# A nanobody against a bacterial DUF4402 domain-containing protein

The surface this nanobody covers is a patch of short strands and loops on a bacterial DUF4402 domain-containing protein, where acidic side chains lie among glycines and small hydrophobic spots. All structures and binding outcomes here are computed predictions, and none comes from an experiment.

Target sequence: MDVRFRVDESLVLQIETPVVDLGMIDPISKEMERRSAIMLTVFANTDWELVVKPSDDFISQNGDVIPINRLSLRVNGEDYVKMERDGVPLLKGGTTPEEGVPVNIDLRLKLTWDDVAGSYSTTLTFTLMRL

Starting nanobody: QVQLQESGGGLVQAGGSLRLSCTVSGRIRSTTTMGWFRQAAGKGREFVAAMYWINGSTYHTDSVKGRFTISKDSAKNTMYLQMNSLKPEDTAVYYCAHSRFLDLYMREEKIDNWGQGTQVTVSS

This is the structural model for those sequences.
Amino acid sequence: MDVRFRVDESLVLQIETPVVDLGMIDPISKEMERRSAIMLTVFANTDWELVVKPSDDFISQNGDVIPINRLSLRVNGEDYVKMERDGVPLLKGGTTPEEGVPVNIDLRLKLTWDDVAGSYSTTLTFTLMRL
Amino acid sequence: QVQLQESGGGLVQAGGSLRLSCTVSGRIRSTTTMGWFRQAAGKGREFVAAMYWINGSTYHTDSVKGRFTISKDSAKNTMYLQMNSLKPEDTAVYYCAHSRFLDLYMREEKIDNWGQGTQVTVSS
């Protein structure tokens, strides 16, 4: 007697922090860092890669622009990489424990004195890709 | 570059205990998996245990679960394998392993760095 079955692939990204507000930043400081600004959990029973892509540069309500490469990010404990318009890879892994693997992301933003005062935002899309 | 050095192997009677150490030189990135493999004479190298470096979450294969415990001392850049209730079947060269691939079920083809190995011999 044969017993046969198939196990479906599962790849789930849970995002704990849907909004990150870096608050008021004085351009004299030139830099703002927020540790564990984005908290994610990966659940997988297959090999995967986590990537992140911005929707655009930082855009103010008045149409002023701060280039997205002023934002750097890292998985906690790694080196910072500058964000790119086409996105950046963050890490790779395989099958996780059932409780998942937490991925905490630090953000760093650079400003210059020439940046126009205003309220800026962008949207980051995290994609968990099967390898 | 990460370099790995095992120590603590030796000869022990069945039922005894040993503690293996793996000292890591170079930078260990937080998004890595560290682990132990072993190779008995004439056999392939088999996975024993693994740990996420960032948070210490662990996995042990069924054959060693309850007897072996993987752990770390981040300040010393050292990983350990505490081996209790040793059996003659545990006789092997034990290797520490490092992977940039986050996978507690480590696979030999995903390993980036290996140690040189330390012999563990369990006499009956």

Residues are numbered sequentially along each chain, not by an antibody scheme. Of the binder's three loops, CDR1 meets the target around Glu78, CDR2 lies against target Pro97 and Val101, and CDR3 follows target Leu91 to Pro97 and reaches Asp47. Each mutation is made in the binder and judged against the best design so far.

## 1. Tyr105Leu

Problem: Is predicted binding to the target preserved in the Tyr105Leu mutant?

Solution: No, it is greatly reduced. Tyr105 in CDR3 rests against target Thr95, whereas the leucine mutant cannot be placed reliably on the target. A purely hydrophobic side chain may suit this polar spot poorly. The starting design stays.

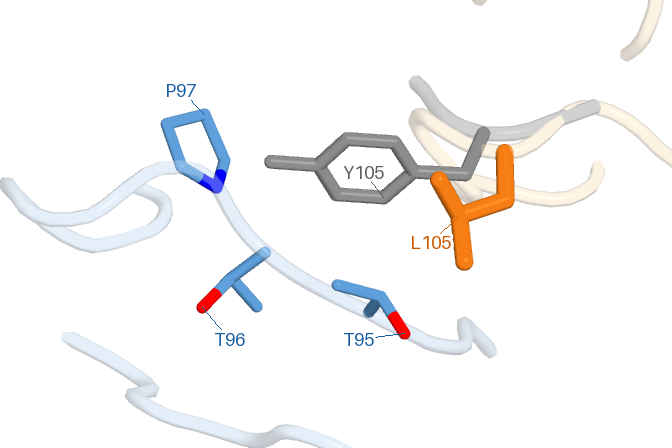
Tyr105Leu near target Thr95, Thr96 and Pro97, with the old side chain gray, the new one orange and target residues blue. The close-ups each come from a single predicted structure, whose polar contacts are dashed; the text goes by what most predictions agree on, which may be fewer bonds.

## 2. Tyr105Lys

Problem: Could Tyr105Lys give the binder a tighter hold on the target?

Solution: Yes, a tighter hold is predicted. Unlike tyrosine against target Thr95, lysine has no lasting contact in this model. Elsewhere, binder Arg100 gains a salt bridge to target Glu78 and binder Phe101 meets target Gly94, while target Leu131 and Pro97 each lose a CDR3 contact.

The benefit may be indirect, or a positive charge may simply suit this acidic surface. Lys105 is carried forward.

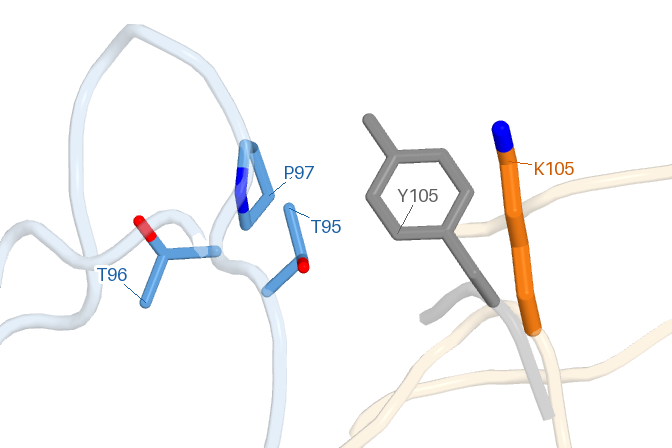
Tyr105Lys near target Thr95, Thr96 and Pro97.

## 3. Asp103Leu

Problem: Does the binder bind the target better in the model with Asp103Leu?

Solution: No, far worse. Asp103 in CDR3 lies against target Gly94, close to the like charge of target Asp47. Leucine removes that charge, yet no dependable arrangement of the complex emerges. The position probably needs a polar side chain, so aspartate stays.

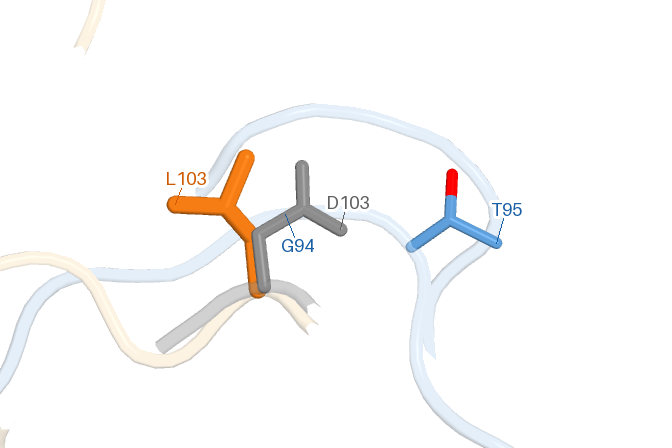
Asp103Leu near target Gly94 and Thr95.

## 4. Thr31Asn

Problem: Predict the outcome of Thr31Asn on complex formation with the target.

Solution: Complex formation is predicted to be strongly favoured. Thr31 in CDR1 touches target Val75, Glu78 and Leu91 and hydrogen-bonds to Glu78. Asparagine keeps the Glu78 bonds and the Leu91 contact, and adds hydrogen bonds to target Asn76 and the Val75 backbone. Its amide both donates and accepts hydrogen bonds, which plausibly suits this polar site.

Binder Ser30 and Ile54 also settle against target Asn76, and binder Ser57 bonds to target Glu99, although binder Arg27 loses its bond to the target's Gly77 backbone. Asn31 joins the best design so far.

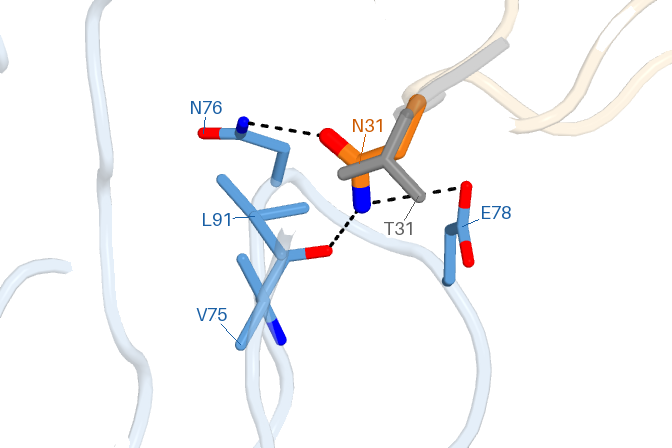
Thr31Asn among target Val75, Asn76, Glu78 and Leu91.

## 5. Asn31Ser

Problem: Does Asn31Ser make this binder stickier to the target?

Solution: No, it is predicted to be about equally sticky. Serine gives up asparagine's close packing and its bond to the target's Val75 backbone, but still hydrogen-bonds to target Asn76 and Glu78. Those two partners appear to matter most. Asn31 is retained.

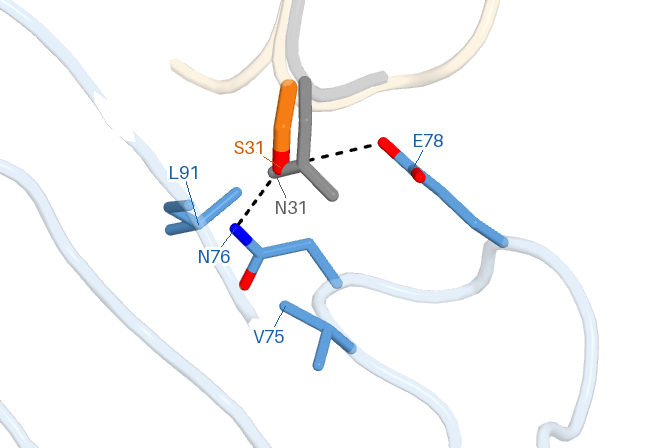
Asn31Ser among target Val75, Asn76, Glu78 and Leu91.

## 6. Asn31Tyr

Problem: Is binding to the target preserved in the Asn31Tyr mutant?

Solution: No, predicted binding is reduced. The ring lies against target Val75, Leu91 and Val103, and new hydrogen bonds reach the backbone of target Pro102 and Asn104. However, the bonds to target Asn76 and Glu78 disappear, and binder Ser30 and Ile54 also let go of Asn76. The added bulk seems to disrupt the polar network, so Asn31 stays.

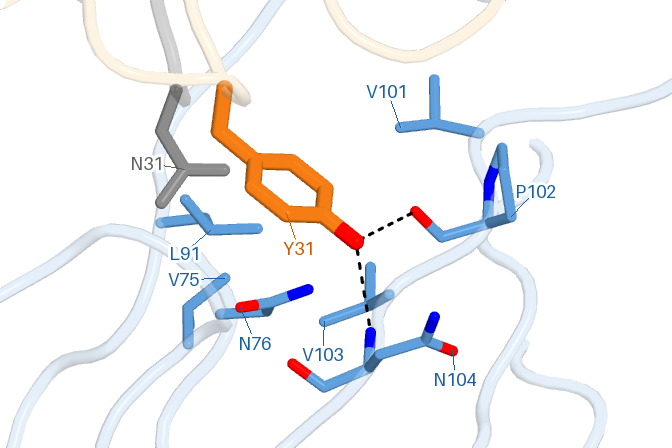
Asn31Tyr with target Val75, Asn76, Leu91 and Val101 through Asn104.

## 7. Phe101Gln

Problem: Could Phe101Gln give the binder a tighter hold on the target?

Solution: No, a much looser hold is expected. Phe101 in CDR3 spreads over target Asp47, Lys92, Gly93 and Gly94, while glutamine reaches only Lys92. Glycines leave their backbone exposed, and a flat ring probably covers it better than a flexible polar chain.

Binder Lys110 gains a salt bridge to target Asp47, but binder Arg100 and Ser57 lose their links to target Glu78 and Glu99. Phe101 is kept.

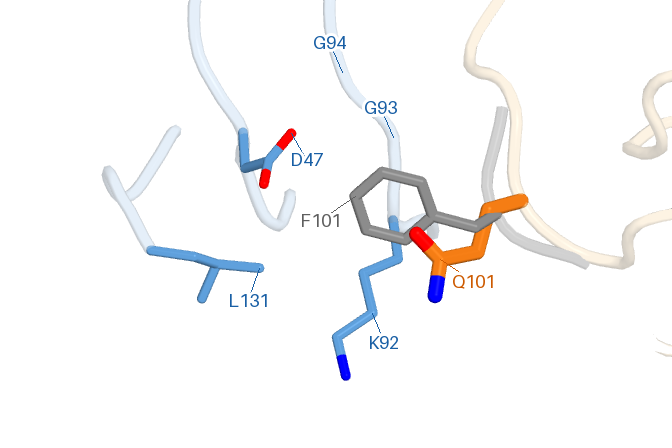
Phe101Gln near target Asp47, Lys92, Gly93, Gly94 and Leu131.

## 8. Tyr52Leu

Problem: Does the binder bind the target better with Tyr52Leu?

Solution: Yes, better, according to the prediction. Both side chains at this CDR2 position rest on hydrophobic target Pro97 and Val101. With leucine, binder Ile54, Ser57 and Leu102 gain contacts with target Pro102, Pro97 and Trp48 respectively, though binder Phe101 leaves target Gly94. The smaller side chain may let its neighbours sit closer. Leu52 is carried forward.

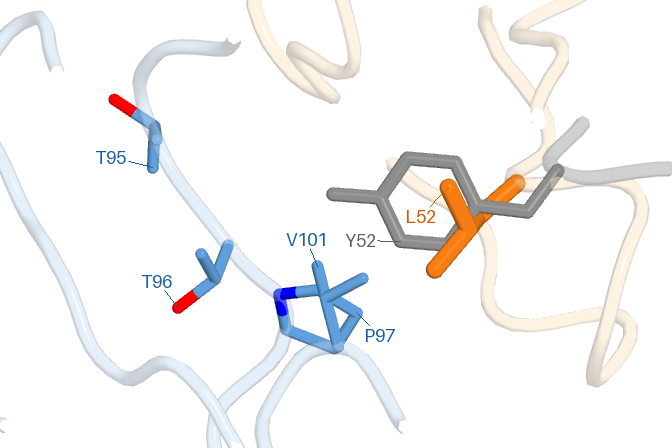
Tyr52Leu near target Thr95, Thr96, Pro97 and Val101.

## 9. Ser57Ala

Problem: Predict the outcome of Ser57Ala on complex formation with the target.

Solution: The mutation is predicted to leave complex formation essentially unaffected. Alanine at this CDR2 position still touches target Pro97, but lacks the hydroxyl that bonds to target Glu99. That bond apparently adds little, perhaps because water can replace it. Ser57 stays.

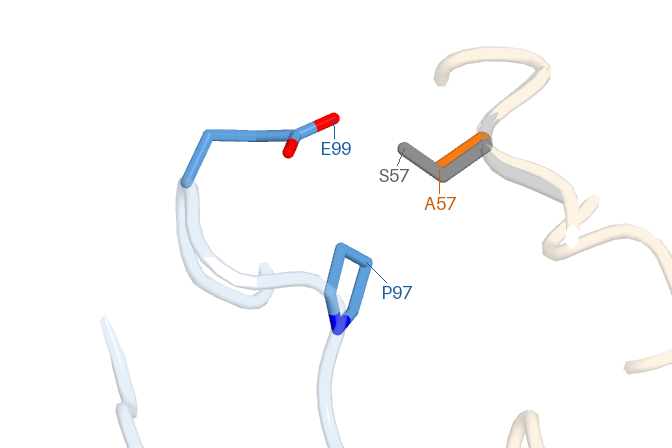
Ser57Ala beside target Pro97 and Glu99.

## 10. Leu104Ile

Problem: Does Leu104Ile make this binder stickier to the target?

Solution: No, it is about equally sticky in the model. By now Leu104 in CDR3 touches target Pro97 again and pairs its backbone with that of target Thr95. Isoleucine keeps both interactions and adds packing against target Thr95 and Thr96. Either hydrophobic shape seems adequate, and Leu104 remains.

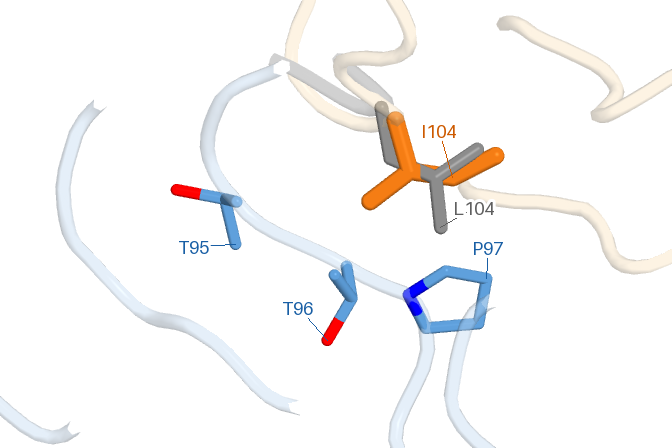
Leu104Ile beside target Thr95, Thr96 and Pro97.

## 11. Ile28Leu

Problem: Is predicted binding to the target preserved in the Ile28Leu mutant?

Solution: Yes, essentially preserved. Neither side chain at this CDR1 position stays in contact with the target. Binder Arg27 takes over from Arg29 in the salt bridge to target Asp79, apparently an even trade, and binder Ser30 no longer rests against target Asn76. Ile28 is kept.

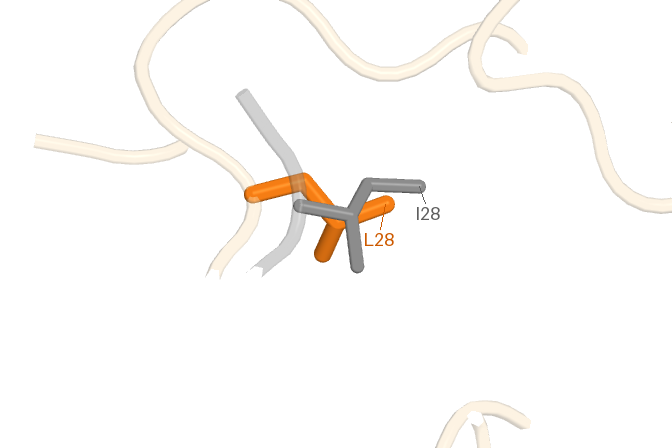
Ile28Leu, with no target residue near enough to be drawn.

## 12. Asn31Thr

Problem: Could Asn31Thr give the binder a tighter hold on the target?

Solution: No, the predicted hold is much looser. The restored threonine touches target Asn76, Glu78 and Leu91 and still bonds to Glu78, but the hydrogen bonds to Asn76 and the Val75 backbone are gone. Binder Leu102 also loses target Trp48.

Serine manages without the Val75 bond, so the Asn76 bond is the likelier difference. Threonine's extra methyl group may keep its hydroxyl from lining up. Asn31 stays.

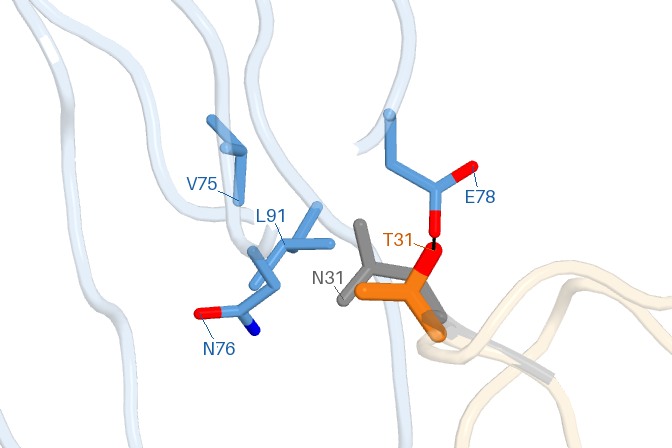
Asn31Thr among target Val75, Asn76, Glu78 and Leu91.

## 13. Phe101Thr

Problem: Does the binder bind the target better with Phe101Thr?

Solution: No, it is predicted to bind far worse. Threonine keeps only target Lys92, leaving Asp47 and Gly93 without the ring. As with glutamine, binder Lys110 pairs with target Asp47 while binder Arg100 loses target Glu78, and here binder Asn31 also drops a bond to Glu78. The ring may help position the wider interface, and it is retained.

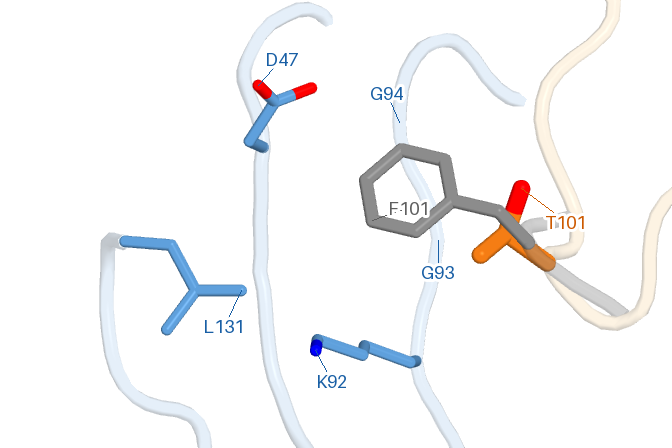
Phe101Thr near target Asp47, Lys92, Gly93, Gly94 and Leu131.

## 14. Ile54Leu

Problem: Predict the outcome of Ile54Leu on complex formation with the target.

Solution: Little change in complex formation is predicted. Both isomers at this CDR2 position lie against target Asn76 and Pro102, suggesting that the branch point matters little. Ile54 remains.

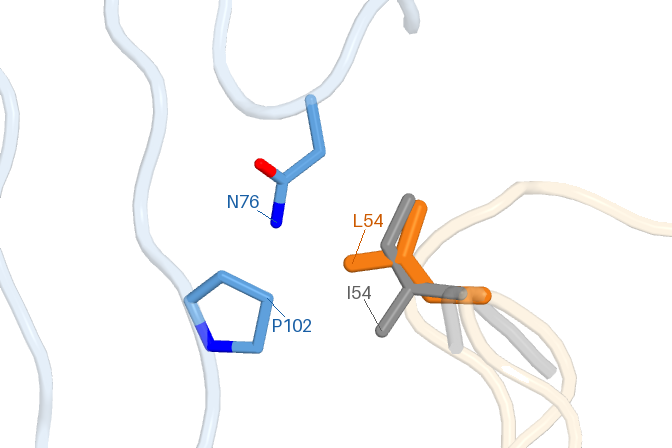
Ile54Leu beside target Asn76 and Pro102.

## 15. Ser57Gly

Problem: Does Ser57Gly make this binder stickier to the target?

Solution: No, it is expected to be about as sticky as before. Glycine only grazes target Pro97 and Glu99, where serine packs and hydrogen-bonds, while binder Asn55 gains a bond to the target's Gly100 backbone. Together with the alanine mutant, this suggests the side chain is dispensable. Ser57 stays.

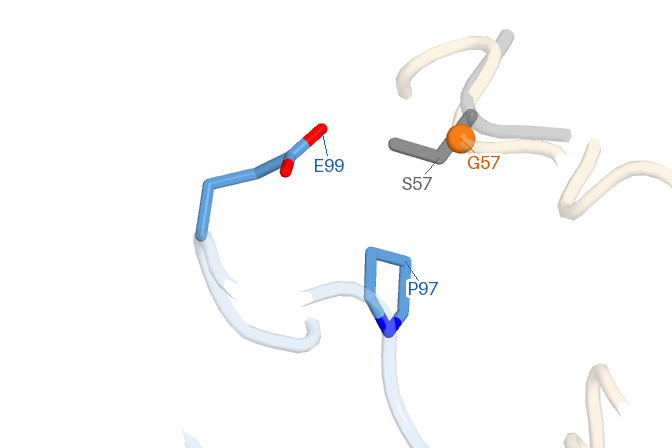
Ser57Gly beside target Pro97 and Glu99.

## 16. Asp103Glu

Problem: Is binding to the target preserved in the Asp103Glu mutant?

Solution: Yes, it is essentially preserved in the prediction. Glutamate still lies against target Gly94 with its charge near target Asp47, but lacks the bond aspartate now makes to the target's Thr95 backbone. Binder Phe101 regains target Gly94, while binder Arg29 loses target Asp79 and binder Lys105 loses a contact it has since formed with target Thr95. A longer polar side chain seems tolerated, but Asp103 is kept.

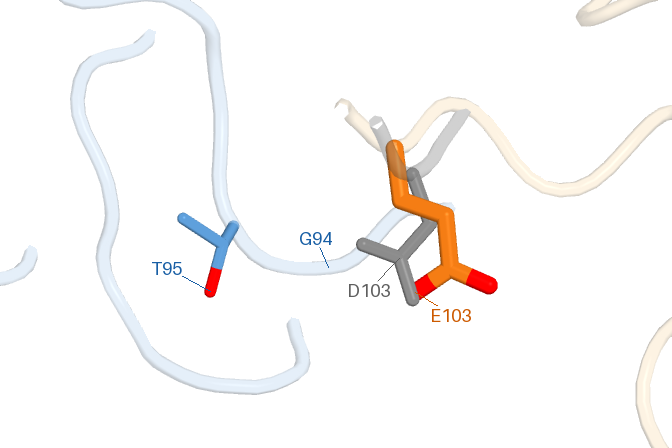
Asp103Glu near target Gly94 and Thr95.

## 17. Asp103Ser

Problem: Could Asp103Ser give the binder a tighter hold on the target?

Solution: No, the modelled hold stays similar. Serine keeps the contact with target Gly94 and the bond to the Thr95 backbone, while removing the like charge near target Asp47. That repulsion therefore seems minor. Since aspartate, glutamate and serine all serve where leucine does not, polarity appears to count more than charge. Asp103 remains.

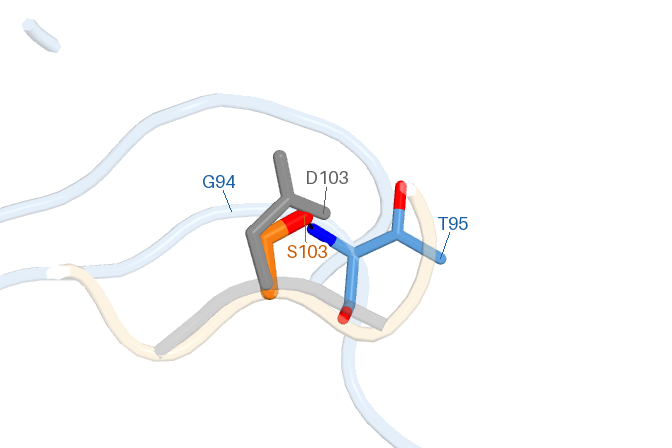
Asp103Ser near target Gly94 and Thr95.

## The resulting design

The best design overall combines Thr31Asn, Tyr52Leu and Tyr105Lys. It is predicted to bind far better than the starting nanobody, and its interface is modelled with confidence.

Final sequence: QVQLQESGGGLVQAGGSLRLSCTVSGRIRSNTTMGWFRQAAGKGREFVAAMLWINGSTYHTDSVKGRFTISKDSAKNTMYLQMNSLKPEDTAVYYCAHSRFLDLKMREEKIDNWGQGTQVTVSS

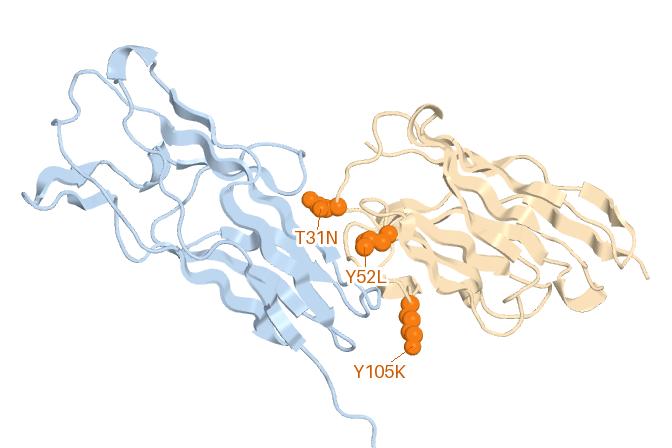
The whole final complex, with the target pale blue, the binder pale orange and the side chains that differ from the start as orange spheres.

## What this target wants from a binder

The predictions favour a compact polar side chain at binder position 31, asparagine or serine, that hydrogen-bonds to both target Asn76 and Glu78. They favour phenylalanine at 101, covering target Asp47, Lys92 and Gly93, and leucine over tyrosine at 52, against target Pro97 and Val101. Position 103 appears to need a polar residue, and lysine does best of those tried at 105.

Binder Arg29, Arg100 and Arg107 form salt bridges with the target's acidic residues, and binder Leu102 pairs its backbone with target Lys92 and Gly94, although none of these positions is tested by mutation. Positions 28, 54 and 104 accept either leucine or isoleucine, and 57 accepts alanine or glycine.

The predictions argue against threonine or tyrosine at binder position 31, glutamine or threonine at 101, and leucine at 103 or 105.